The starting design was a nanobody (VHH) set against a largely helical patch of an ANTAR domain-containing protein from Streptomyces.

Target sequence: MTSEASERRAVQEPYEAELSKTRLEDENLQLKQAVLSHATVDQAIGVIVALGGLAPGRSWDVLREVSQRTNIKLRHVAELIIDWAQTGDLPRDIREELESRLRQAKCRVGGGNGAP

Starting nanobody: QVQLVETGGGLVQPGGSLRLSCTASGFTFSRSFMNWVRQAPGKGLEWLSGIGGRGRSIYYADSVKGRFTISRDNAKNTLYLQMNSLQPDDTAVYFCAKAPPGIDADGRLIFVFDYWGQGTQVTVSS

Predicted complex (target, then binder):
Amino acid sequence: MTSEASERRAVQEPYEAELSKTRLEDENLQLKQAVLSHATVDQAIGVIVALGGLAPGRSWDVLREVSQRTNIKLRHVAELIIDWAQTGDLPRDIREELESRLRQAKCRVGGGNGAP
Amino acid sequence: QVQLVETGGGLVQPGGSLRLSCTASGFTFSRSFMNWVRQAPGKGLEWLSGIGGRGRSIYYADSVKGRFTISRDNAKNTLYLQMNSLQPDDTAVYFCAKAPPGIDADGRLIFVFDYWGQGTQVTVSS
Repeated sequence: MTSEASERRAVQEPYEAELSKTRLEDENLQLKQAVLSHATVDQAIGVIVALGGLAPGRSWDVLREVSQRTNIKLRHVAELIIDWAQTGDLPRDIREELESRLRQAKCRVGGGNGAP
Repeated sequence: QVQLVETGGGLVQPGGSLRLSCTASGFTFSRSFMNWVRQAPGKGLEWLSGIGGRGRSIYYADSVKGRFTISRDNAKNTLYLQMNSLQPDDTAVYFCAKAPPGIDADGRLIFVFDYWGQGTQVTVSS
């Protein structure tokens, strides 16, 4: 019976416990960040629902397609839309793509909303 | 309560200049899209210019582009319109307007006016 196996077991158990704790702490941080990112995306969907008059599923499709077509991260597009809803500021490339996706999503028998 | 008060109107000769001011209260000015509109005698309202709360997005109607300049001072809650090269057909009542963002039936991003000042008269005449 080798002492190498006994020595390796003794060293490995504390090391594996510390790696598991660090991994769990990293996973907890990742889950918290995912929850915050999801909440931001949901807020932007809510902006599109409220202002665009679209069902949540269609509003999600608009947001997702803007992100896909601009190659900008979904959370960042969501942040820009939330900021626009408050301030009216929006980068031109995002504004043009958002309008294109909204027009496509609303392509049916439409009605008038408020206008300047 | 939202208040918008326009000042700086008056009588000016053709080719002259004038600066309008609009003092805002009762809302977070720095987070609001602000606009100038005018109404000439016997005519409807004409949108002239708009500026985003951060000042990043600035828009002009073709009729005033190059002659008018919109600006804002968020520390003073004040919106400005610098008007140059004024002509008689610029004679109107000028209004400051607050307009939160909206989306129209065609999917365009628009601004929906919710509050207006009482206006200031600008008269361009020799």

All structures and binding outcomes were computed, not measured, with each mutant judged by its predicted interface. Numbering ran sequentially along each chain and followed no antibody scheme.

The binder's CDR2 met a short target loop. The backbones of Gly53, Arg54, Arg56 and Ser57 hydrogen-bonded to target Asp89, and both arginines rested against it. Gly53 also made a backbone-to-backbone bond with target Thr87, Ser57 bonded to the backbone of target Leu90, and Arg54 formed a salt bridge with target Asp83. Phe33 of CDR1 lay on target Gly88.

CDR3 gathered around target Trp84, touching it with Pro101, Ile103 and Leu109. Pro101 also met target Ala85, while Ile103 reached target Leu51, Gly52 and Leu102. Leu109 sat against target Arg95, Leu98 and Glu99, its backbone hydrogen-bonded to Glu99. This design was the first incumbent.

## Mutant 1

The predicted effect of Ser57→Arg/Arg108→His/Leu109→Glu on binding was strongly detrimental. No reliable pose emerged, so the new contacts were unknown. Binder Arg108 had only grazed target Glu99, whereas Ser57 and Leu109 had been closely engaged. A carboxylate in place of leucine plausibly suited target Trp84 and Leu98 poorly, though the mutations were not separated.

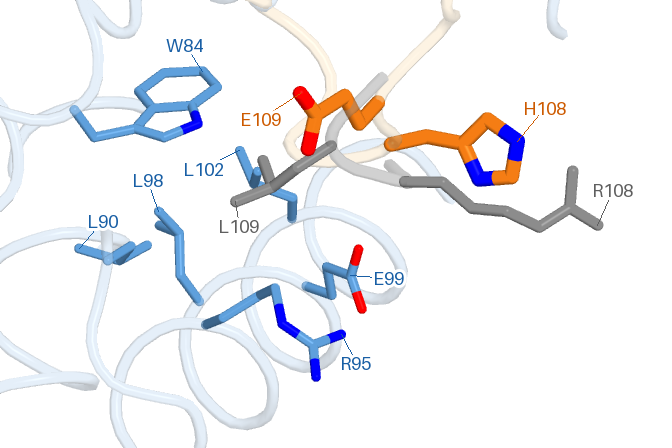
Leu109→Glu and Arg108→His laid onto the incumbent's pose near target Trp84, Arg95, Leu98 and Glu99, with old side chains gray, new ones orange and target residues blue. Only one of the repeated predictions is pictured each time, with dashes for its possible hydrogen bonds; some don't hold up in repeat predictions, and the text doesn't count them.

## Mutant 2

For predicted binding, Arg54→Tyr/Asp104→Gly/Asp106→Lys was very harmful, and the binder could not be placed with confidence. Tyrosine could not replace Arg54's salt bridge to target Asp83. Both CDR3 aspartates had lightly touched target Lys106, and Asp106 also target Arg103, so removing one negative charge and reversing the other may have added repulsion.

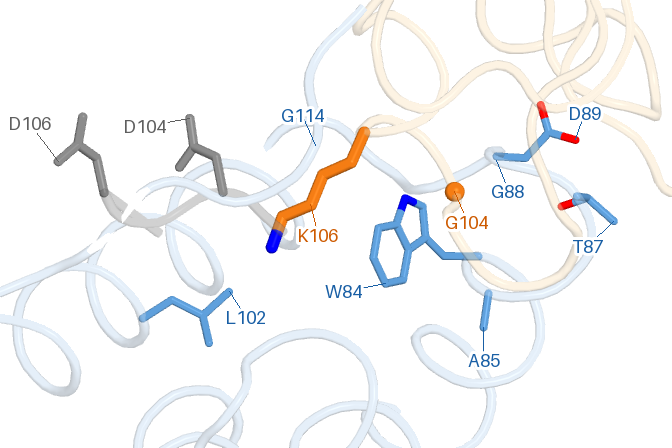
Asp106→Lys and Asp104→Gly laid onto the incumbent's pose, with target Trp84, Ala85 and Leu102.

## Mutant 3

The Phe33→Leu/Arg56→Lys/Ile110→Arg mutant, built from the incumbent, was predicted to be much the weaker binder. Its pose was unresolved. Leucine may have covered target Gly88 less well than the flat ring of Phe33, since glycine leaves its backbone open to stacking. Binder Arg56 had leaned on target Asp89, while Ile110 had lacked any steady partner.

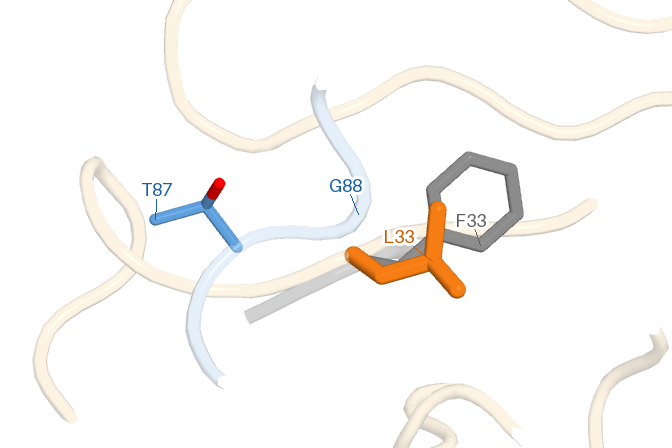
Phe33→Leu beside target Thr87 and Gly88.

## Mutant 4

The modelled interface for Arg56→Ser/Ser57→Gly rated far worse than the incumbent's, with no dependable pose. Both CDR2 residues had held target Asp89 through their backbones. Shortening them probably sacrificed the arginine's packing and the serine's bond to target Leu90, and glycine may have loosened the turn.

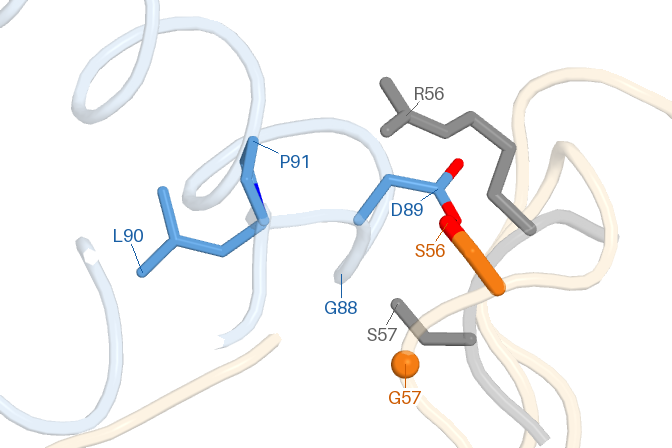
Ser57→Gly and Arg56→Ser beside target Gly88, Asp89, Leu90 and Pro91.

## Mutant 5

Following Arg54→Lys/Arg56→Lys/Phe111→Tyr, the nanobody was expected to bind about as tightly as the incumbent. Lys54 kept the salt bridge to target Asp83; Lys56 kept its backbone bond to target Asp89 but stopped packing there. In CDR3, Phe111 had only brushed target Trp84 and Gly88. Tyr111 rested on Gly88 and hydrogen-bonded to its backbone and to target Trp84 and Arg95. Binder Tyr59 and the Leu109 backbone also gained bonds to Arg95. These additions brought no net gain, and the starting design stayed.

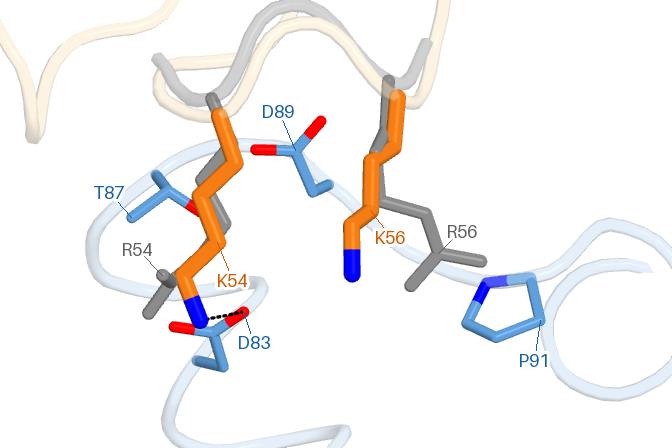
Arg54→Lys and Arg56→Lys with target Asp83, Thr87 and Asp89.

## Mutant 6

With Ser57→Tyr/Ile103→Val/Asp106→Glu in place, the modelled binder fell far short of the incumbent. Tyr57 traded serine's hydrogen bonds for packing on target Asp89, Leu90 and Pro91, and binder Gly53 and Arg56 lost their bonds to Asp89. The shorter Val103 no longer reached target Trp84, while Glu106 stayed peripheral. Both main contact areas had eroded, despite a new Leu109 backbone bond to target Arg95.

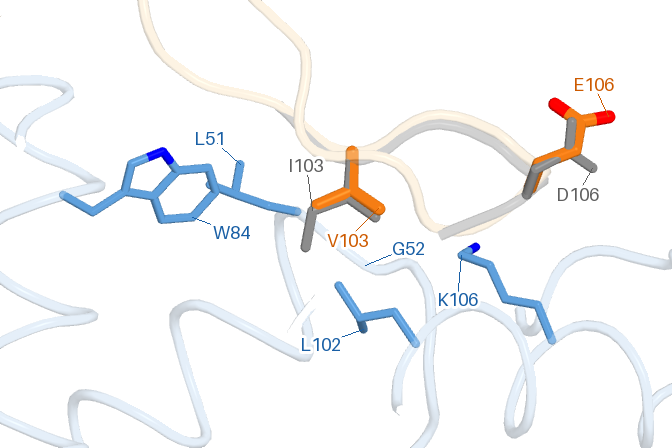
Ile103→Val and Asp106→Glu with target Leu51, Gly52, Trp84, Leu102 and Lys106.

## Mutant 7

The computed effect of Ala105→Lys/Ile110→Tyr on binding was severely detrimental, leaving no trustworthy pose. In CDR3, Ala105 had skimmed target Lys106, so lysine may have brought like charges together. Binder Ile110 had made no lasting contact, and any role it played in shaping the loop remained conjecture.

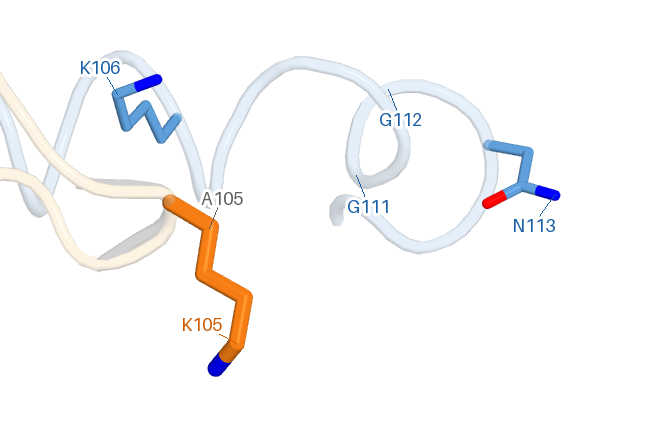
Ala105→Lys near target Lys106, Gly111, Gly112 and Asn113.

## Mutant 8

For modelled binding, Phe33→Tyr/Phe111→Ile was very harmful. Tyr33 still lay on target Gly88, and the binder's Leu109 backbone gained a bond to target Arg95. Ile111 lost the phenylalanine's faint contact with target Trp84 and Gly88. These small changes did not explain so large a drop.

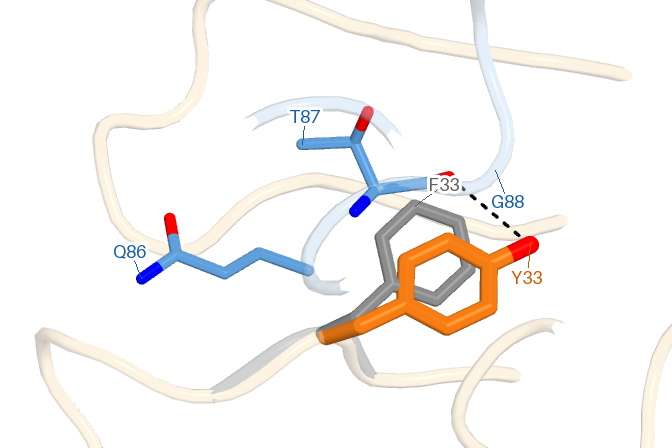
Phe33→Tyr near target Gln86, Thr87 and Gly88, with the old binder laid onto the new pose.

## Mutant 9

Built from the incumbent, Gly53→Asn/Phe113→Tyr was predicted to be a far weaker binder. Asn53 merely grazed target Thr87, having lost glycine's bonds to it and to Asp89. Binder Arg54, Arg56 and Ser57 lost their backbone bonds to Asp89 too. Position 113 in CDR3 had no steady contact before or after, so the likelier cause was a CDR2 turn that needed glycine's small size or backbone freedom.

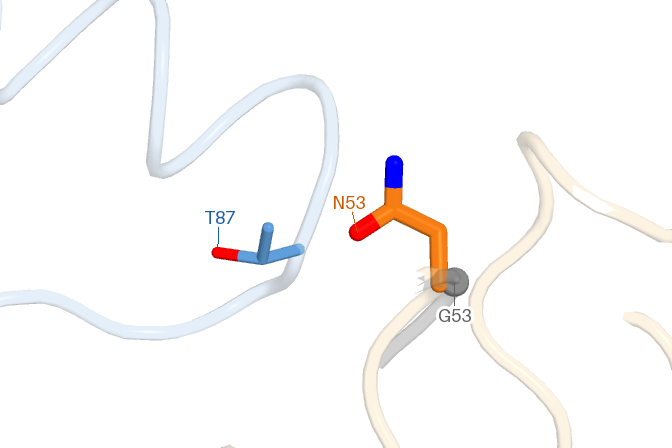
Gly53→Asn beside target Thr87, with the old binder laid onto the new pose.

## Mutant 10

The predicted interface for Arg54→Asn/Ser57→Asn/Gly102→Phe ranked far below the incumbent's, and its geometry was uncertain. Neutral Asn54 could not form a salt bridge with target Asp83, and Asn57 may have fitted the target loop less neatly than serine. In CDR3, Gly102 had just touched target Trp84, where a phenyl ring could have caused crowding.

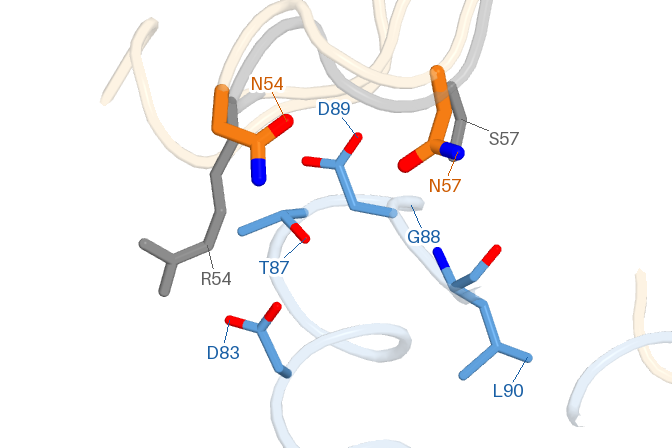
Arg54→Asn and Ser57→Asn laid onto the incumbent's pose, with target Asp83, Asp89 and Leu90.

## Mutant 11

Following Arg31→Tyr/Gly53→Gln, the nanobody was expected to bind much less tightly. No convincing pose was found. Arg31 of CDR1 had made only glancing contact with target Gln86 and Thr87. As in mutant 9, suspicion fell on adding a side chain at binder position 53, where the backbone had lain directly against the target.

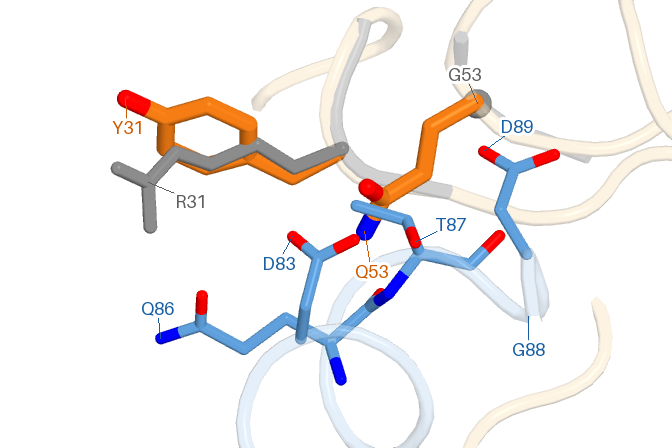
Gly53→Gln and Arg31→Tyr laid onto the incumbent's pose, with target Gln86, Thr87 and Asp89.

## Mutant 12

With Gly55→Ala/Leu109→Lys/Phe111→Met in place, the binder was predicted to underperform the incumbent badly, and its placement was unclear. Binder Gly55 had been marginal at target Asp89, as had Phe111 at target Trp84 and Gly88. Leu109 had the most to lose. Charges of both signs there had now accompanied steep declines, consistent with a need for nonpolar contact with target Trp84 and Leu98.

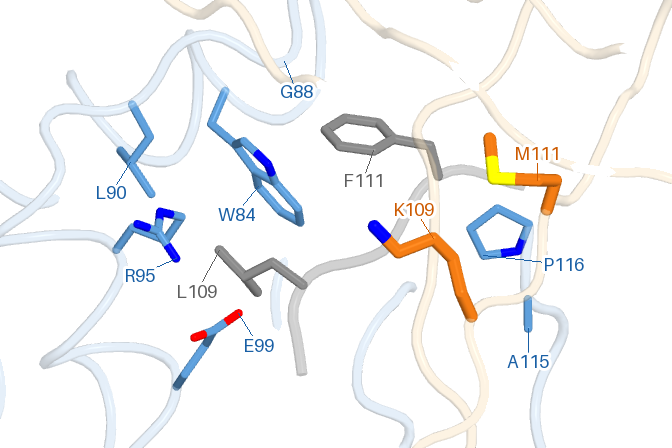
Leu109→Lys and Phe111→Met laid onto the incumbent's pose, with target Trp84, Gly88, Arg95 and Glu99.

## Mutant 13

The effect of Gly53→Leu/Arg108→Thr/Leu109→Gly on predicted binding was strongly detrimental. Without a reliable pose, the reasons were inferred: leucine could have crowded the CDR2 turn at target Thr87, while glycine removed a hydrophobic side chain from target Trp84. Binder Arg108's slight contact with target Glu99 probably mattered less.

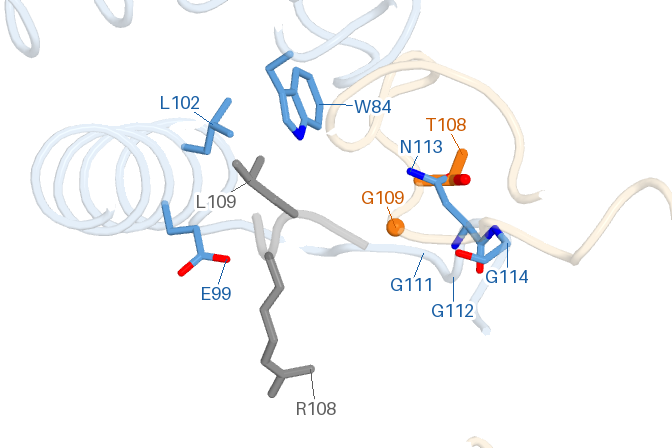
Leu109→Gly and Arg108→Thr laid onto the incumbent's pose, with target Trp84, Glu99 and Leu102.

## Mutant 14

For predicted binding, Gly102→Ser/Phe111→Tyr was highly beneficial, and this mutant became the incumbent. Where Phe111 had made only light contact, Tyr111 settled on target Gly88 and hydrogen-bonded to its backbone and to target Trp84. Tyrosine kept the ring and added a hydroxyl suited to those polar groups. Binder Tyr59 and the Leu109 backbone gained bonds to target Arg95. Ser102 brushed target Trp84, as glycine had, and also Leu51.

The contacts pointed to Tyr111, yet it had made similar bonds in the neutral mutant 5. Either the lysines there had offset its benefit, or Ser102 contributed more than its contacts showed.

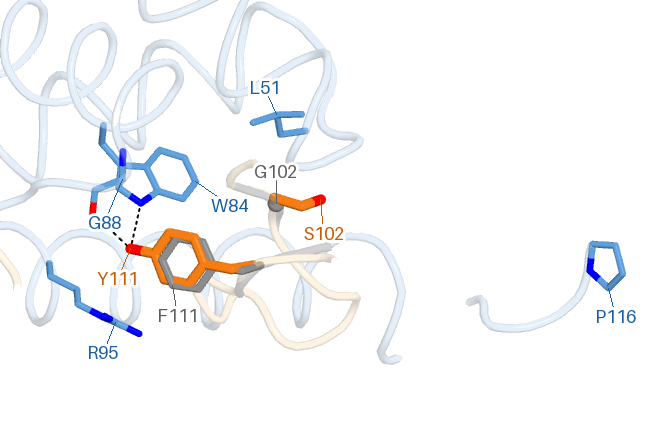
Phe111→Tyr and Gly102→Ser with target Leu51, Trp84, Gly88 and Arg95.

## Mutant 15

The Arg54→Lys/Asp106→Ser/Phe113→Pro mutant, built from the new incumbent, was predicted to be the stronger binder and replaced it. Lys54 retained the salt bridge to target Asp83 and the backbone bond to Asp89, though not the packing. Ser106, like the aspartate, only skirted target Arg103 and Lys106, and position 113 still had no steady partner. Proline may have stiffened CDR3, but the contacts did not account for the gain.

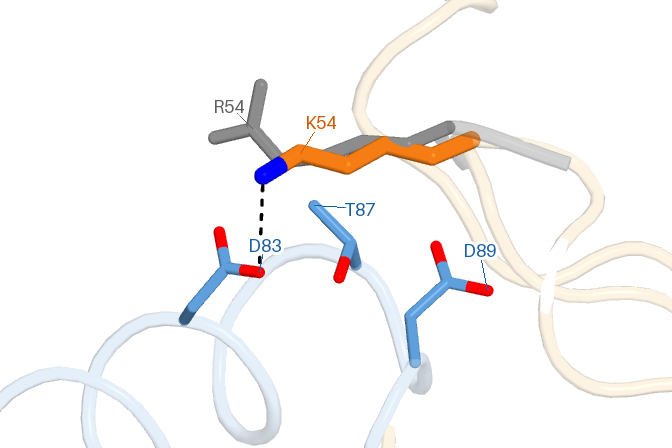
Arg54→Lys with target Asp83, Thr87 and Asp89.

## Mutant 16

The computed interface for Gly52→Pro/Arg56→Gly/Tyr111→Leu rated far worse than the incumbent's. Lacking a ring and hydroxyl, Leu111 lost the bonds to target Trp84, Arg95 and Gly88. Binder Gly52 had skimmed target Thr87 through Asp89, but Pro52 grazed only Thr87, and Gly56 gave up the hold on Asp89. Binder Gly53 lost its hydrogen bonds and Lys54 its salt bridge, suggesting a distorted CDR2. New packing of binder Pro101 on target Gly88 did not compensate.

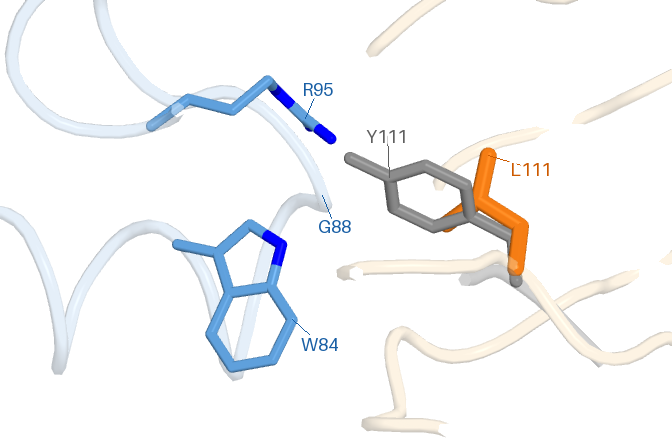
Tyr111→Leu with target Trp84, Gly88 and Arg95.

## Mutant 17

Following Gly53→Phe/Gly107→Thr, binding was expected to be far weaker, and no pose could be trusted. Once more a side chain replaced the glycine that had bonded to target Thr87 and Asp89. In CDR3, Gly107 had lain lightly along target Glu99, Leu102, Arg103 and Lys106, where branched threonine may also have lacked room.

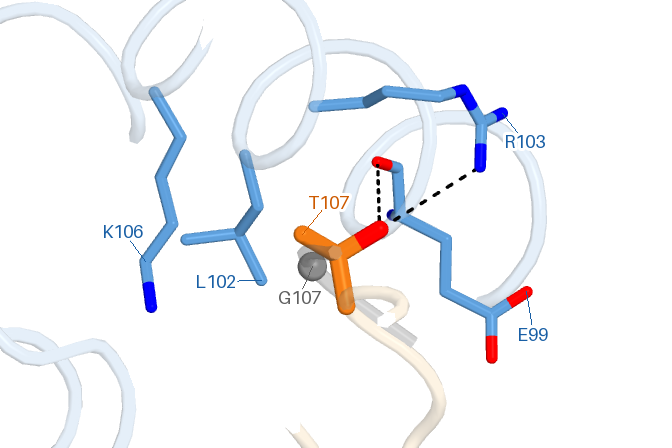
Gly107→Thr beside target Glu99, Leu102, Arg103 and Lys106.

## The final design and what the target favored

The best design was mutant 15, which carried Arg54→Lys/Gly102→Ser/Asp106→Ser/Phe111→Tyr/Phe113→Pro. Its interface was confidently modelled and ranked far above that of the start.

Final nanobody: QVQLVETGGGLVQPGGSLRLSCTASGFTFSRSFMNWVRQAPGKGLEWLSGIGGKGRSIYYADSVKGRFTISRDNAKNTLYLQMNSLQPDDTAVYFCAKAPPSIDASGRLIYVPDYWGQGTQVTVSS

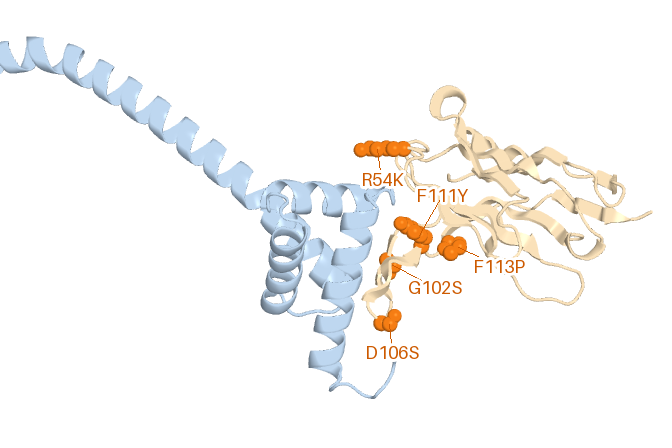
The whole final complex, with the target pale blue, the binder pale orange and side chains that differ from the start as orange spheres.

The predictions favored a CDR2 whose backbone cradled target Asp89. That meant glycine at binder position 53, lysine or arginine at 54 to pair with target Asp83, arginine at 56 for packing, and a small serine at 57 to bond with target Leu90. Beside them, binder Phe33 covered target Gly88 and Tyr59 engaged target Arg95.

In CDR3, they favored nonpolar Pro101, Ile103 and Leu109 around target Trp84, with tyrosine at 111 linking target Trp84, Gly88 and Arg95. Binder Ser102, Ser106 and Pro113 accompanied the gains without clear roles.

The changes to avoid, on these predictions, were any side chain at binder position 53, charge or glycine at 109, replacement of Ser57, and loss of the positive charge at 54 or the aromatic ring at 111. Added positive charge near target Arg103 and Lys106 also looked unfavorable. Every mutant combined mutations, so these preferences remained inferences from recurring patterns.